Side-chain substitutions in a minibinder against a bacterial recombinase domain-containing protein

A phenylalanine, presenting its ring from a helix, was the most distinctive residue of the site studied on a bacterial recombinase domain-containing protein. Its partner was a three-helix minibinder of 91 residues. All structures and binding outcomes described here were computed, and none came from an assay.

Target sequence: MKLPYGYVLAGEEIIVHEGKADVVRSIFEYYLVGASLGKIVDMLFAKSIPSPTGNPKWTRAAVDKLLTNKKYIPIVGMKVYLDTQFEKGHRCNVDYDKAGHPRKSTRYQSSSIEME

Starting binder sequence: MKGYVSSRDEEEFDEKWENFWEEFEEEIKEKAKNGSDAEDIMEEFKPVVRSAAYEILSEFTSPEEVDRKTEIFADVVMDLFEDAIEELRRR

Computed backbone of the complex, before any changes:
């Protein structure tokens, strides 16, 4: 089983890689202040931060997978992790239109669940 | 430089979460060591976890959001408990 980005094996123990943990914290923070997955990818690339597989550029899917990975709760804290899940649910379902409530799409927050 | 320093709400929430986790983790591990089946443990704790999640979240979110957020929080917690049981049993 491969270790999540931000964790390394030290002997038989799994420990946090501090530099990568800072990257993880930044990804969650950017998402919570409103950045799209694509914007986060662009920011990581601009800082020359390679993907978990060593590619120069992260994929949106890799960022999305990181944001949903419960293994990051020890790094970012439960509230940050939960707020991210709440926000992902909000971006995915901004409408209550099934009952005639507010409009569906929030173009202002960008479509975080779109392919890219 | 520290663009992600925890807020007071984050620290207070995480403290409540850690206290909650420690209490339930110890109890779940004890039941697993005493031979209780993982499914039975999960079924026993699910309503208690949901209730505790609601109590914690009610201090940090609006009444109109709390039910939805409670379900998400409880699901995350139950998934973590399942992992803890699997770690204890290691096969």
């Amino acid at each position: 089983m491969k270790l999540p980005y931000g964790y390394v094996l030290a002997g038989e123990e799994i420990i946090v890689h501090e530099g990568k943990a800072d990257v993880v914290r930044s990804i969650f923070e950017y998402y919570l202040v409103g950045a799209s997955l694509g914007k986060i990818v662009d920011m990581l690339f601009a800082k020359s931060i390679p993907s978990p597989t060593g590619n120069p550029k992260w994929t949106r899917a890799a960022v999305d997978k990181l944001l949903t990975n419960k293994k990051y709760i020890p790094i970012v804290g439960m509230k940050v992790y939960l707020d991210t899940q709440f926000e992902k649910g909000h971006r995915c379902n901004v409408d209550y239109d099934k009952a005639g409530h507010p409009r569906k799409s929030t173009r202002y927050q960008s479509s975080s669940i779109e392919m890219e | 430089m520290k663009g992600y320093v925890s807020s007071r709400d984050e620290e207070e929430f995480d403290e409540k979460w850690e206290n909650f986790w420690e209490e339930f983790e110890e109890e779940i591990k004890e039941k697993a060591k005493n031979g209780s089946d993982a499914e039975d443990i999960m079924e026993e704790f699910k309503p208690v976890v949901r209730s505790a999640a609601y109590e914690i979240l009610s201090e940090f979110t609006s009444p109109e959001e709390v039910d939805r957020k409670t379900e998400i929080f409880a699901d995350v917690v139950m998934d973590l408990f399942e992992d803890a049981i699997e770690e204890l049993r290691r096969r």

In the starting model, binder helix 1 lay against target Met78 and Lys79, while helix 3 reached from target Phe86, past Leu82, to Lys70. Each mutant was made from the best design so far, called the incumbent, and compared with it. Residues below belong to the binder unless assigned to the target.

(1) The first mutant had valine in place of Tyr4, leucine in place of Phe73, lysine in place of Glu86 and alanine in place of Arg90. In silico, its affinity declined relative to the starting design, which remained the incumbent. Val4 lost the packing and backbone hydrogen bond to target Glu29, whereas Leu73 still met target Leu82, and positions 86 and 90 had no stable contacts. The binder shifted, loosening helix 1 from target Gly77 and Met78. No single substitution could be blamed.

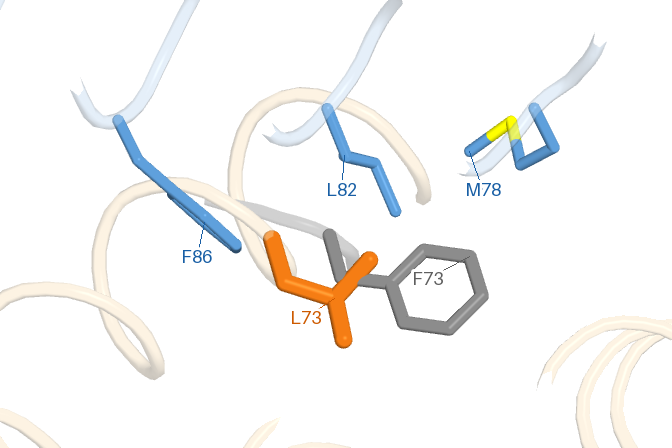
Leucine (orange) in place of Phe73 (gray), with target Met78, Leu82 and Phe86 (blue). Throughout, dashed lines are the polar contacts of just the one model drawn; some don't hold up in repeat predictions, and the text doesn't count them.

(2) Asparagine in place of Gly3, leucine in place of Phe73 and serine in place of Asp79 were together predicted to weaken binding. Gly3 had only grazed target Glu29, but Asp79 had formed a salt bridge with target Lys70, which neutral serine cannot reproduce. That loss may have contributed, although the mutant could not be placed reliably on the target.

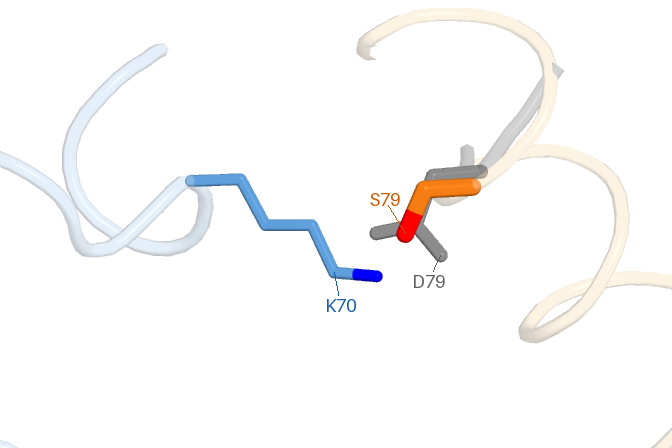
Serine in place of Asp79, overlaid on the earlier pose, with target Lys70.

(3) The mutant with glutamine in place of Leu80 looked, in the model, like a far worse binder than the incumbent. Leu80, on helix 3, had rested against target Lys70 and Ile73, and no dependable binding mode emerged without it. A polar amide was probably ill suited to a surface formed by isoleucine and the hydrocarbon stem of lysine.

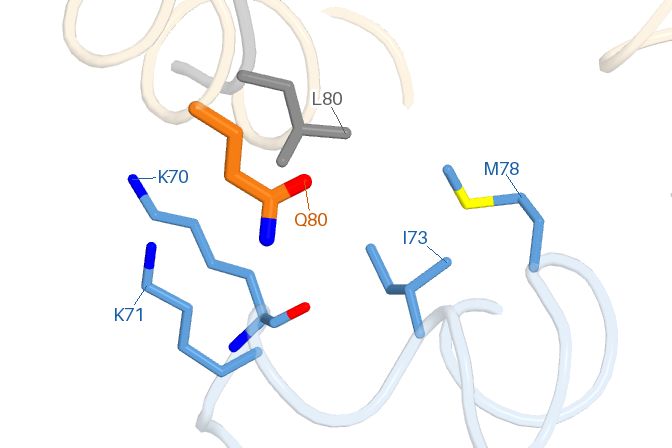
Glutamine in place of Leu80, overlaid on the earlier pose, with target Lys70, Lys71, Ile73 and Met78.

(4) With proline in place of Glu10 and lysine in place of Leu80, the predicted affinity was lower. The binding geometry was uncertain, but either change offered a plausible cause. Proline could have distorted helix 1 where Glu10 had met target Lys79, and Lys80 would have brought a like charge toward target Lys70.

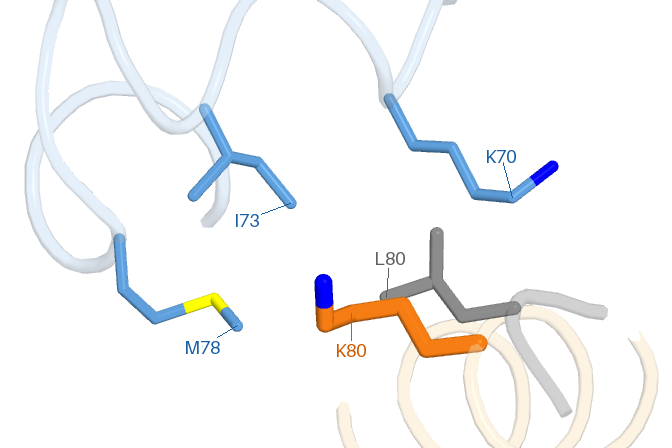
Lysine in place of Leu80, with target Lys70, Ile73 and Met78.

(5) With leucine in place of Val76, affinity improved in silico, and this mutant became the incumbent. From helix 3, valine had touched target Tyr81 and Leu82. Leucine kept both and also reached target Lys70, Ile73 and Met78. The larger side chain apparently filled this hydrophobic patch well enough to outweigh the loss of the salt bridge between Asp79 and target Lys70.

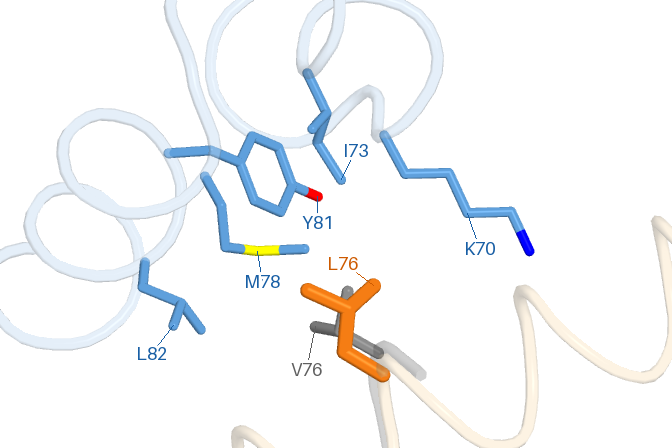
Leucine in place of Val76, with target Lys70, Ile73, Met78, Tyr81 and Leu82.

(6) Phenylalanine in place of Trp17, glutamine in place of Glu65 and lysine in place of Arg68 were predicted to leave binding about unchanged, and were not kept. Phe17 preserved the contact with target Met78, while Gln65 and Lys68 newly engaged target Phe86. As the binder shifted, Leu57 moved from target Phe86 to Leu82, Phe60 met target Lys79, and Lys69 paired with target Asp83. These added contacts brought no evident net benefit.

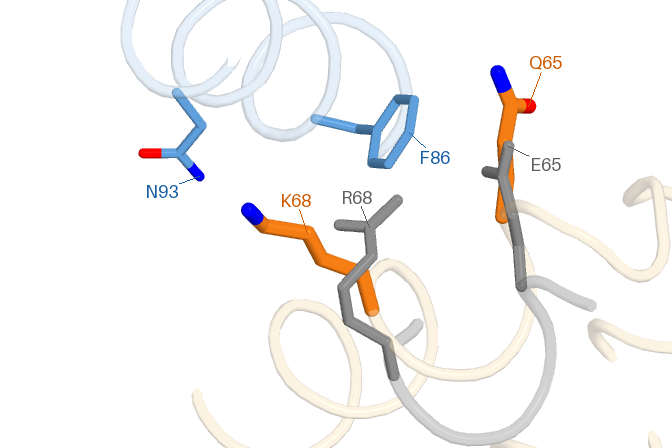
Lysine in place of Arg68 and glutamine in place of Glu65, with target Phe86 and Asn93.

(7) A mutant with phenylalanine in place of both Met1 and Lys2, arginine in place of Lys69 and methionine in place of Leu80 was modelled as neither a better nor a worse binder, so the incumbent stood. Neither new ring found a lasting partner, and Arg69 lay against target Phe86 as lysine had. Met80 settled against target Lys70, Ile73 and Met78, which Leu80 only brushed in the incumbent, but Leu76 lost target Ile73, perhaps offsetting the gain.

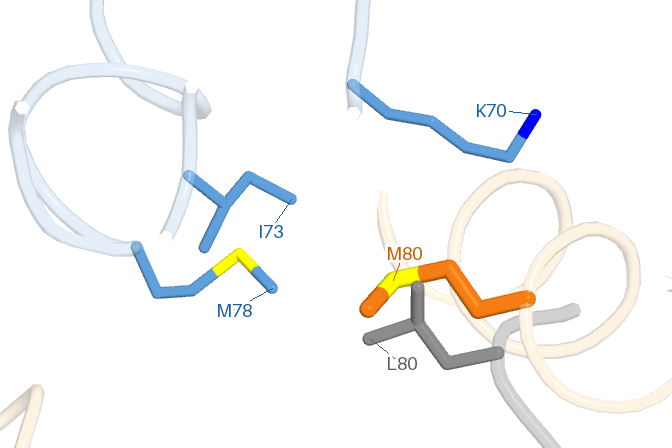
Methionine in place of Leu80, with target Lys70, Ile73 and Met78.

(8) With serine in place of Met1, asparagine in place of Gly3, arginine in place of Glu10 and phenylalanine in place of Trp17, the computed affinity was higher, and all four were carried forward. Glu10 had lain against target Lys79 and Val80. Arg10 kept the valine contact and formed a salt bridge with target Glu29. This charge pairing was the likeliest explanation, though it was not isolated. Phe17 still covered target Met78, and Ser1 and Asn3 made no persistent contact.

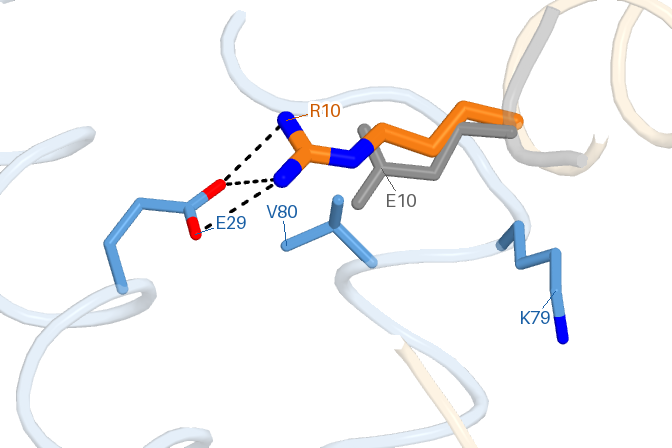
Arginine in place of Glu10, with target Glu29, Lys79 and Val80.

(9) With leucine in place of Phe73 as the sole substitution, affinity declined sharply in silico, and phenylalanine was retained. Both side chains reached from helix 3 to target Met78 and Leu82, so the contacts did not explain the result.

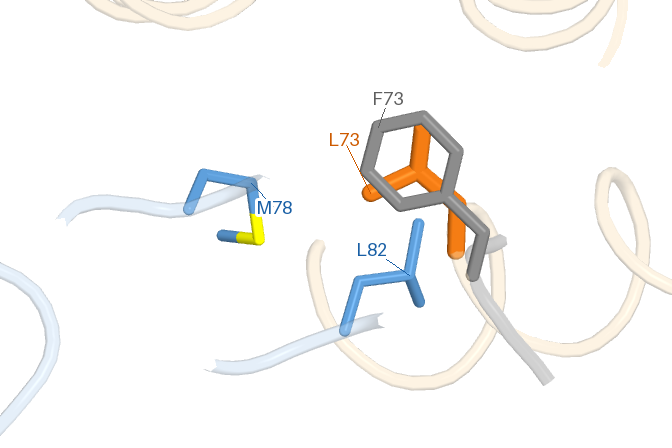
Leucine in place of Phe73, with target Met78 and Leu82.

(10) Serine in place of Val5, glutamine in place of Glu65 and isoleucine in place of Leu76 were predicted to strengthen binding, giving a new incumbent. Ile76 kept target Met78 and Tyr81, gave up target Lys70 and Ile73, and gained target Leu82, as did Leu57. Gln65 and Arg68 took over from Leu57 on target Phe86. Arg10 added target Lys79, while Ser5 merely skimmed target Lys79 and Asp83. Better packing along this target helix may have been responsible, but the credit could not be divided.

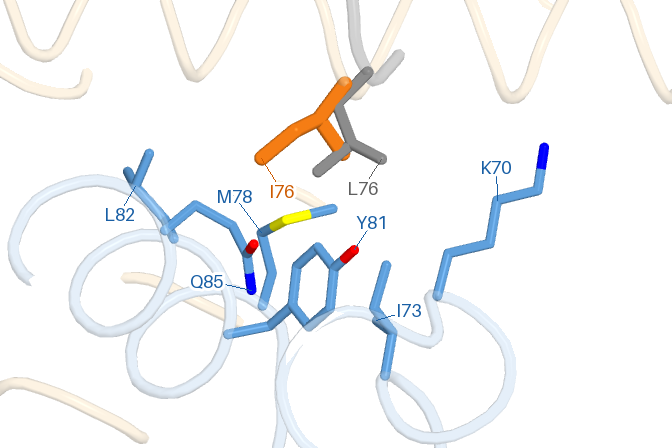
Isoleucine in place of Leu76, with target Lys70, Ile73, Met78, Tyr81, Leu82 and Gln85.

(11) The mutant with methionine in place of Phe17, glutamine in place of Lys69 and glycine in place of Asp79 looked computationally like a far worse binder. Met17 still touched target Met78, and Gln69 target Phe86, but the salt bridges from position 69 to target Asp83 and from position 79 to target Lys70 were gone. Leu57, Gln65 and Arg68 also lost their packing. The missing charges, and glycine's tendency to destabilize a helix, were plausible causes.

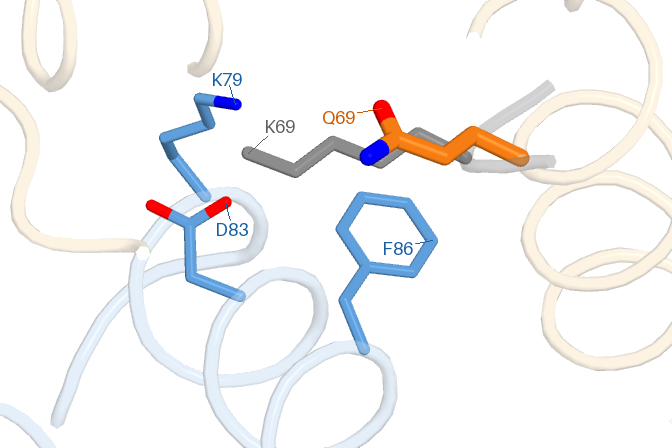
Glutamine in place of Lys69, with target Lys79, Asp83 and Phe86.

(12) With tryptophan in place of Arg10, methionine in place of Gln65, glutamine in place of Arg68 and tyrosine in place of Asp79, the expected affinity was much lower. No trustworthy arrangement of the complex was obtained. Bulky aromatics had replaced the salt-bridge partners of target Glu29 and Lys70, and two neighbours of target Phe86 had changed, which together presumably disturbed too much of the interface.

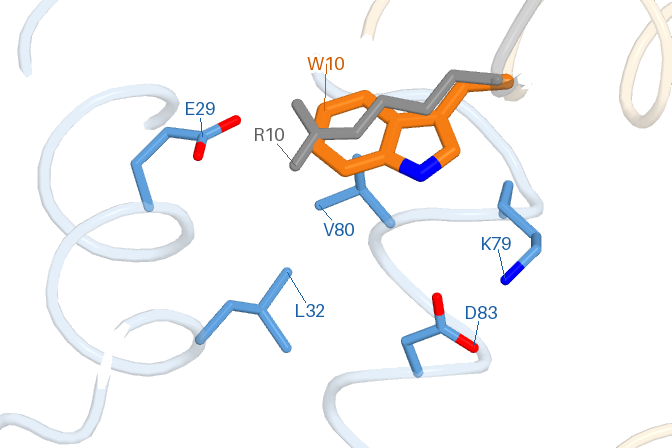
Tryptophan in place of Arg10, overlaid on the earlier pose, with target Glu29, Lys79 and Val80.

(13) With valine in place of Ile28, affinity in silico was on par with that of the incumbent, which was kept. Neither residue at this helix 1 position engaged the target, and the binder seemed to tolerate a side chain one carbon smaller.

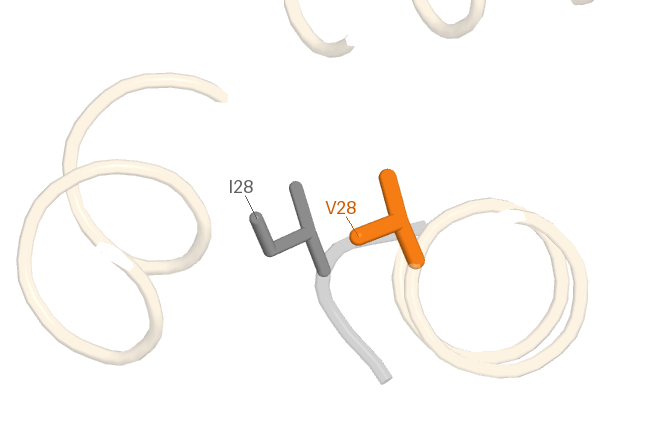
Valine in place of Ile28, with no target residue near enough to be drawn.

(14) Asparagine in place of Lys2 and leucine in place of Phe73 were predicted to strengthen binding, and the pair entered the incumbent. Position 2 had no stable contact before or after, and Leu73 met target Met78 and Leu82 as phenylalanine had. The only gain was between Arg68 and target Gly89, which scarcely explained the contrast with mutant 9. The effect of Leu73 may have depended on Asn2 or on the substitutions adopted in between, including Ile76 one helical turn away.

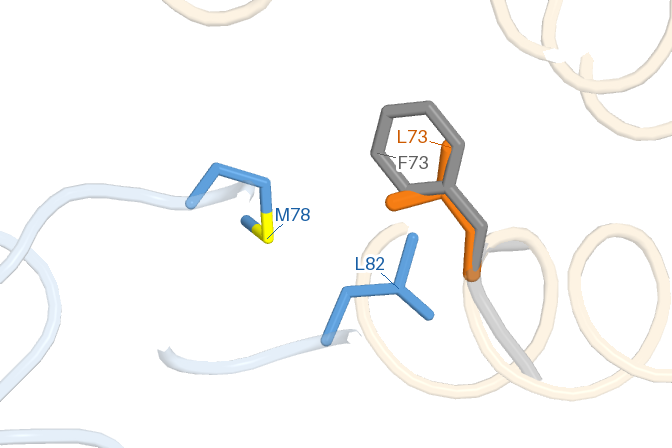
Leucine in place of Phe73, with the earlier binder overlaid on the mutant's pose beside target Met78 and Leu82.

(15) The mutant with leucine in place of Lys69 looked like a worse binder in the model. Lysine had lain against target Phe86 and formed a salt bridge with target Asp83, despite the like charge of target Lys79 nearby. Leucine touched target Leu82 and Phe86 but could not pair with the acid. Asn3 also lost contacts it had acquired by then, namely packing with target Phe86 and hydrogen bonds to target Glu87 and the backbone of target Asp83. This polar network appeared to be worth more than the added hydrophobic contact.

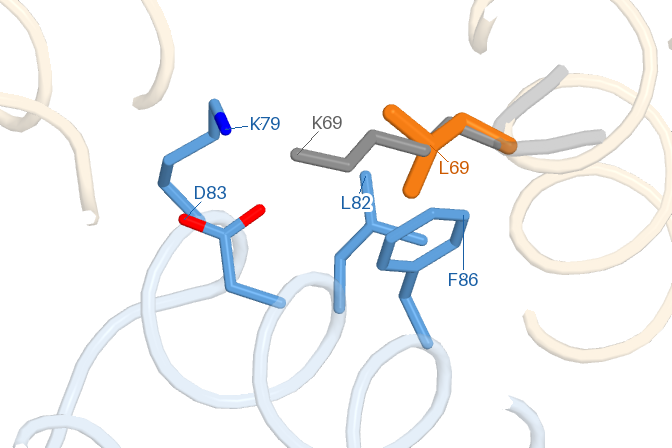
Leucine in place of Lys69, with target Lys79, Leu82, Asp83 and Phe86.

(16) With serine in place of Asp37, the predicted affinity was about the same, and the incumbent remained. This loop position held no steady contact in either form. Arg68 lost its contact with target Gly89, which suggested that it contributed little.

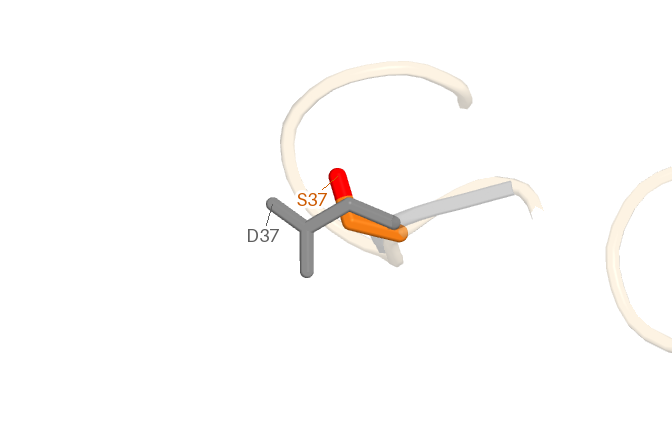
Serine in place of Asp37, with the earlier binder overlaid on the mutant's pose and no target residue within range.

(17) With glutamine in place of Arg91, affinity in silico roughly matched that of the incumbent, and the substitution was not adopted. Neither terminal side chain engaged the target, and Arg68 again parted from target Gly89 without apparent cost.

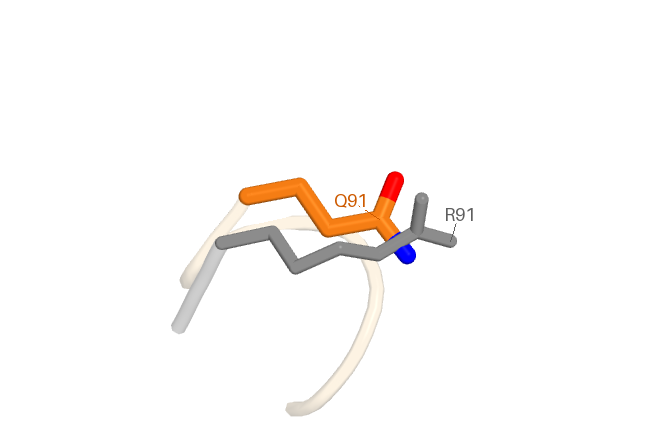
Glutamine in place of Arg91, with no target residue near enough to be drawn.

(18) Lysine in place of Tyr4, leucine in place of Phe13 and valine in place of Ile72 were predicted to weaken binding greatly. Tyr4 had hydrogen-bonded to target Glu29 and lain across target Glu29, Leu32 and Val33, and lysine kept none of this despite its complementary charge. Leu13 lost target Met78, and Val72 exchanged target Phe86 for Gln85. The binder shifted, drawing Leu80 onto target Lys70 and Ile73 but detaching Asn3. As in mutant 1, removal of Tyr4 accompanied a displaced binder, suggesting an anchoring role that neither mutant isolated.

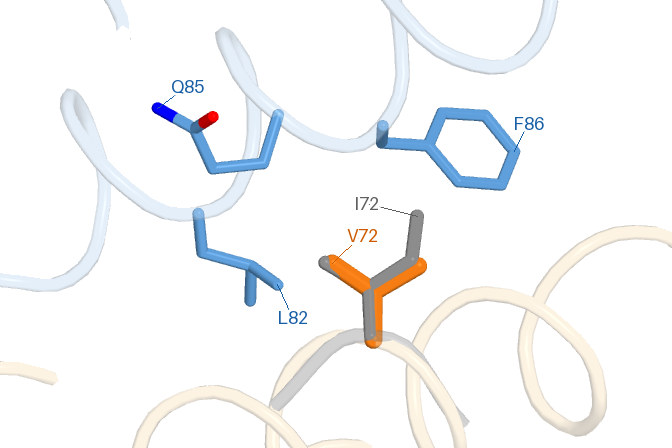
Valine in place of Ile72, with the earlier binder overlaid on the mutant's pose beside target Leu82, Gln85 and Phe86.

The best design overall was mutant 14, which had a confidently modelled interface and was predicted to bind far better than the starting design. It differed from the start at Ser1, Asn2, Asn3, Ser5, Arg10, Phe17, Gln65, Leu73 and Ile76.

Final binder sequence: SNNYSSSRDREEFDEKFENFWEEFEEEIKEKAKNGSDAEDIMEEFKPVVRSAAYEILSEFTSPEQVDRKTEILADIVMDLFEDAIEELRRR

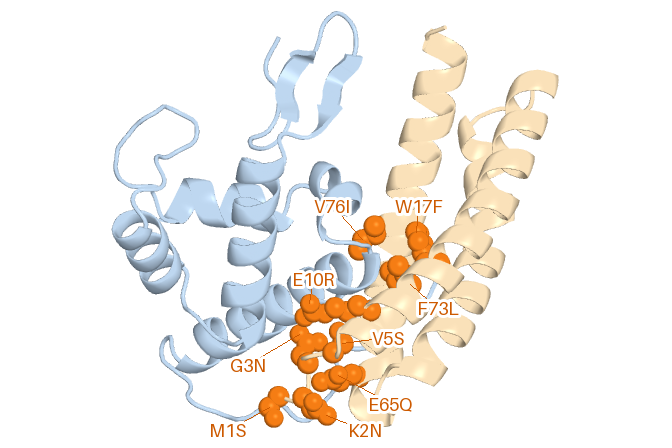
The final complex, with the target pale blue, the binder pale orange and side chains that differ from the start as orange spheres.

The predictions favored a hydrophobic centre over target Met78, Tyr81 and Leu82, supplied by aromatic rings at positions 13 and 17, Leu57, and an aliphatic side chain larger than valine at 76. Position 73 took phenylalanine or leucine according to context. Target Phe86 was surrounded by Asn3, Gln65, Arg68, Lys69 and Ile72.

Around this centre, the favored design offered complementary polar groups: Tyr4 and Arg10 for target Glu29, Lys69 for target Asp83, Asn3 for target Glu87, and Asp79 and Asp83 for target Lys70. Asp14, which was never varied, hydrogen-bonded to the backbone of target Met78 and Lys79. The predictions disfavored leucine at 69 and, at least in the starting design, a polar residue at 80. They also disfavored mutants lacking Tyr4 or Asp79, although those residues were only ever replaced alongside others. Single substitutions away from the interface, at positions 28, 37 and 91, offered no predicted advantage.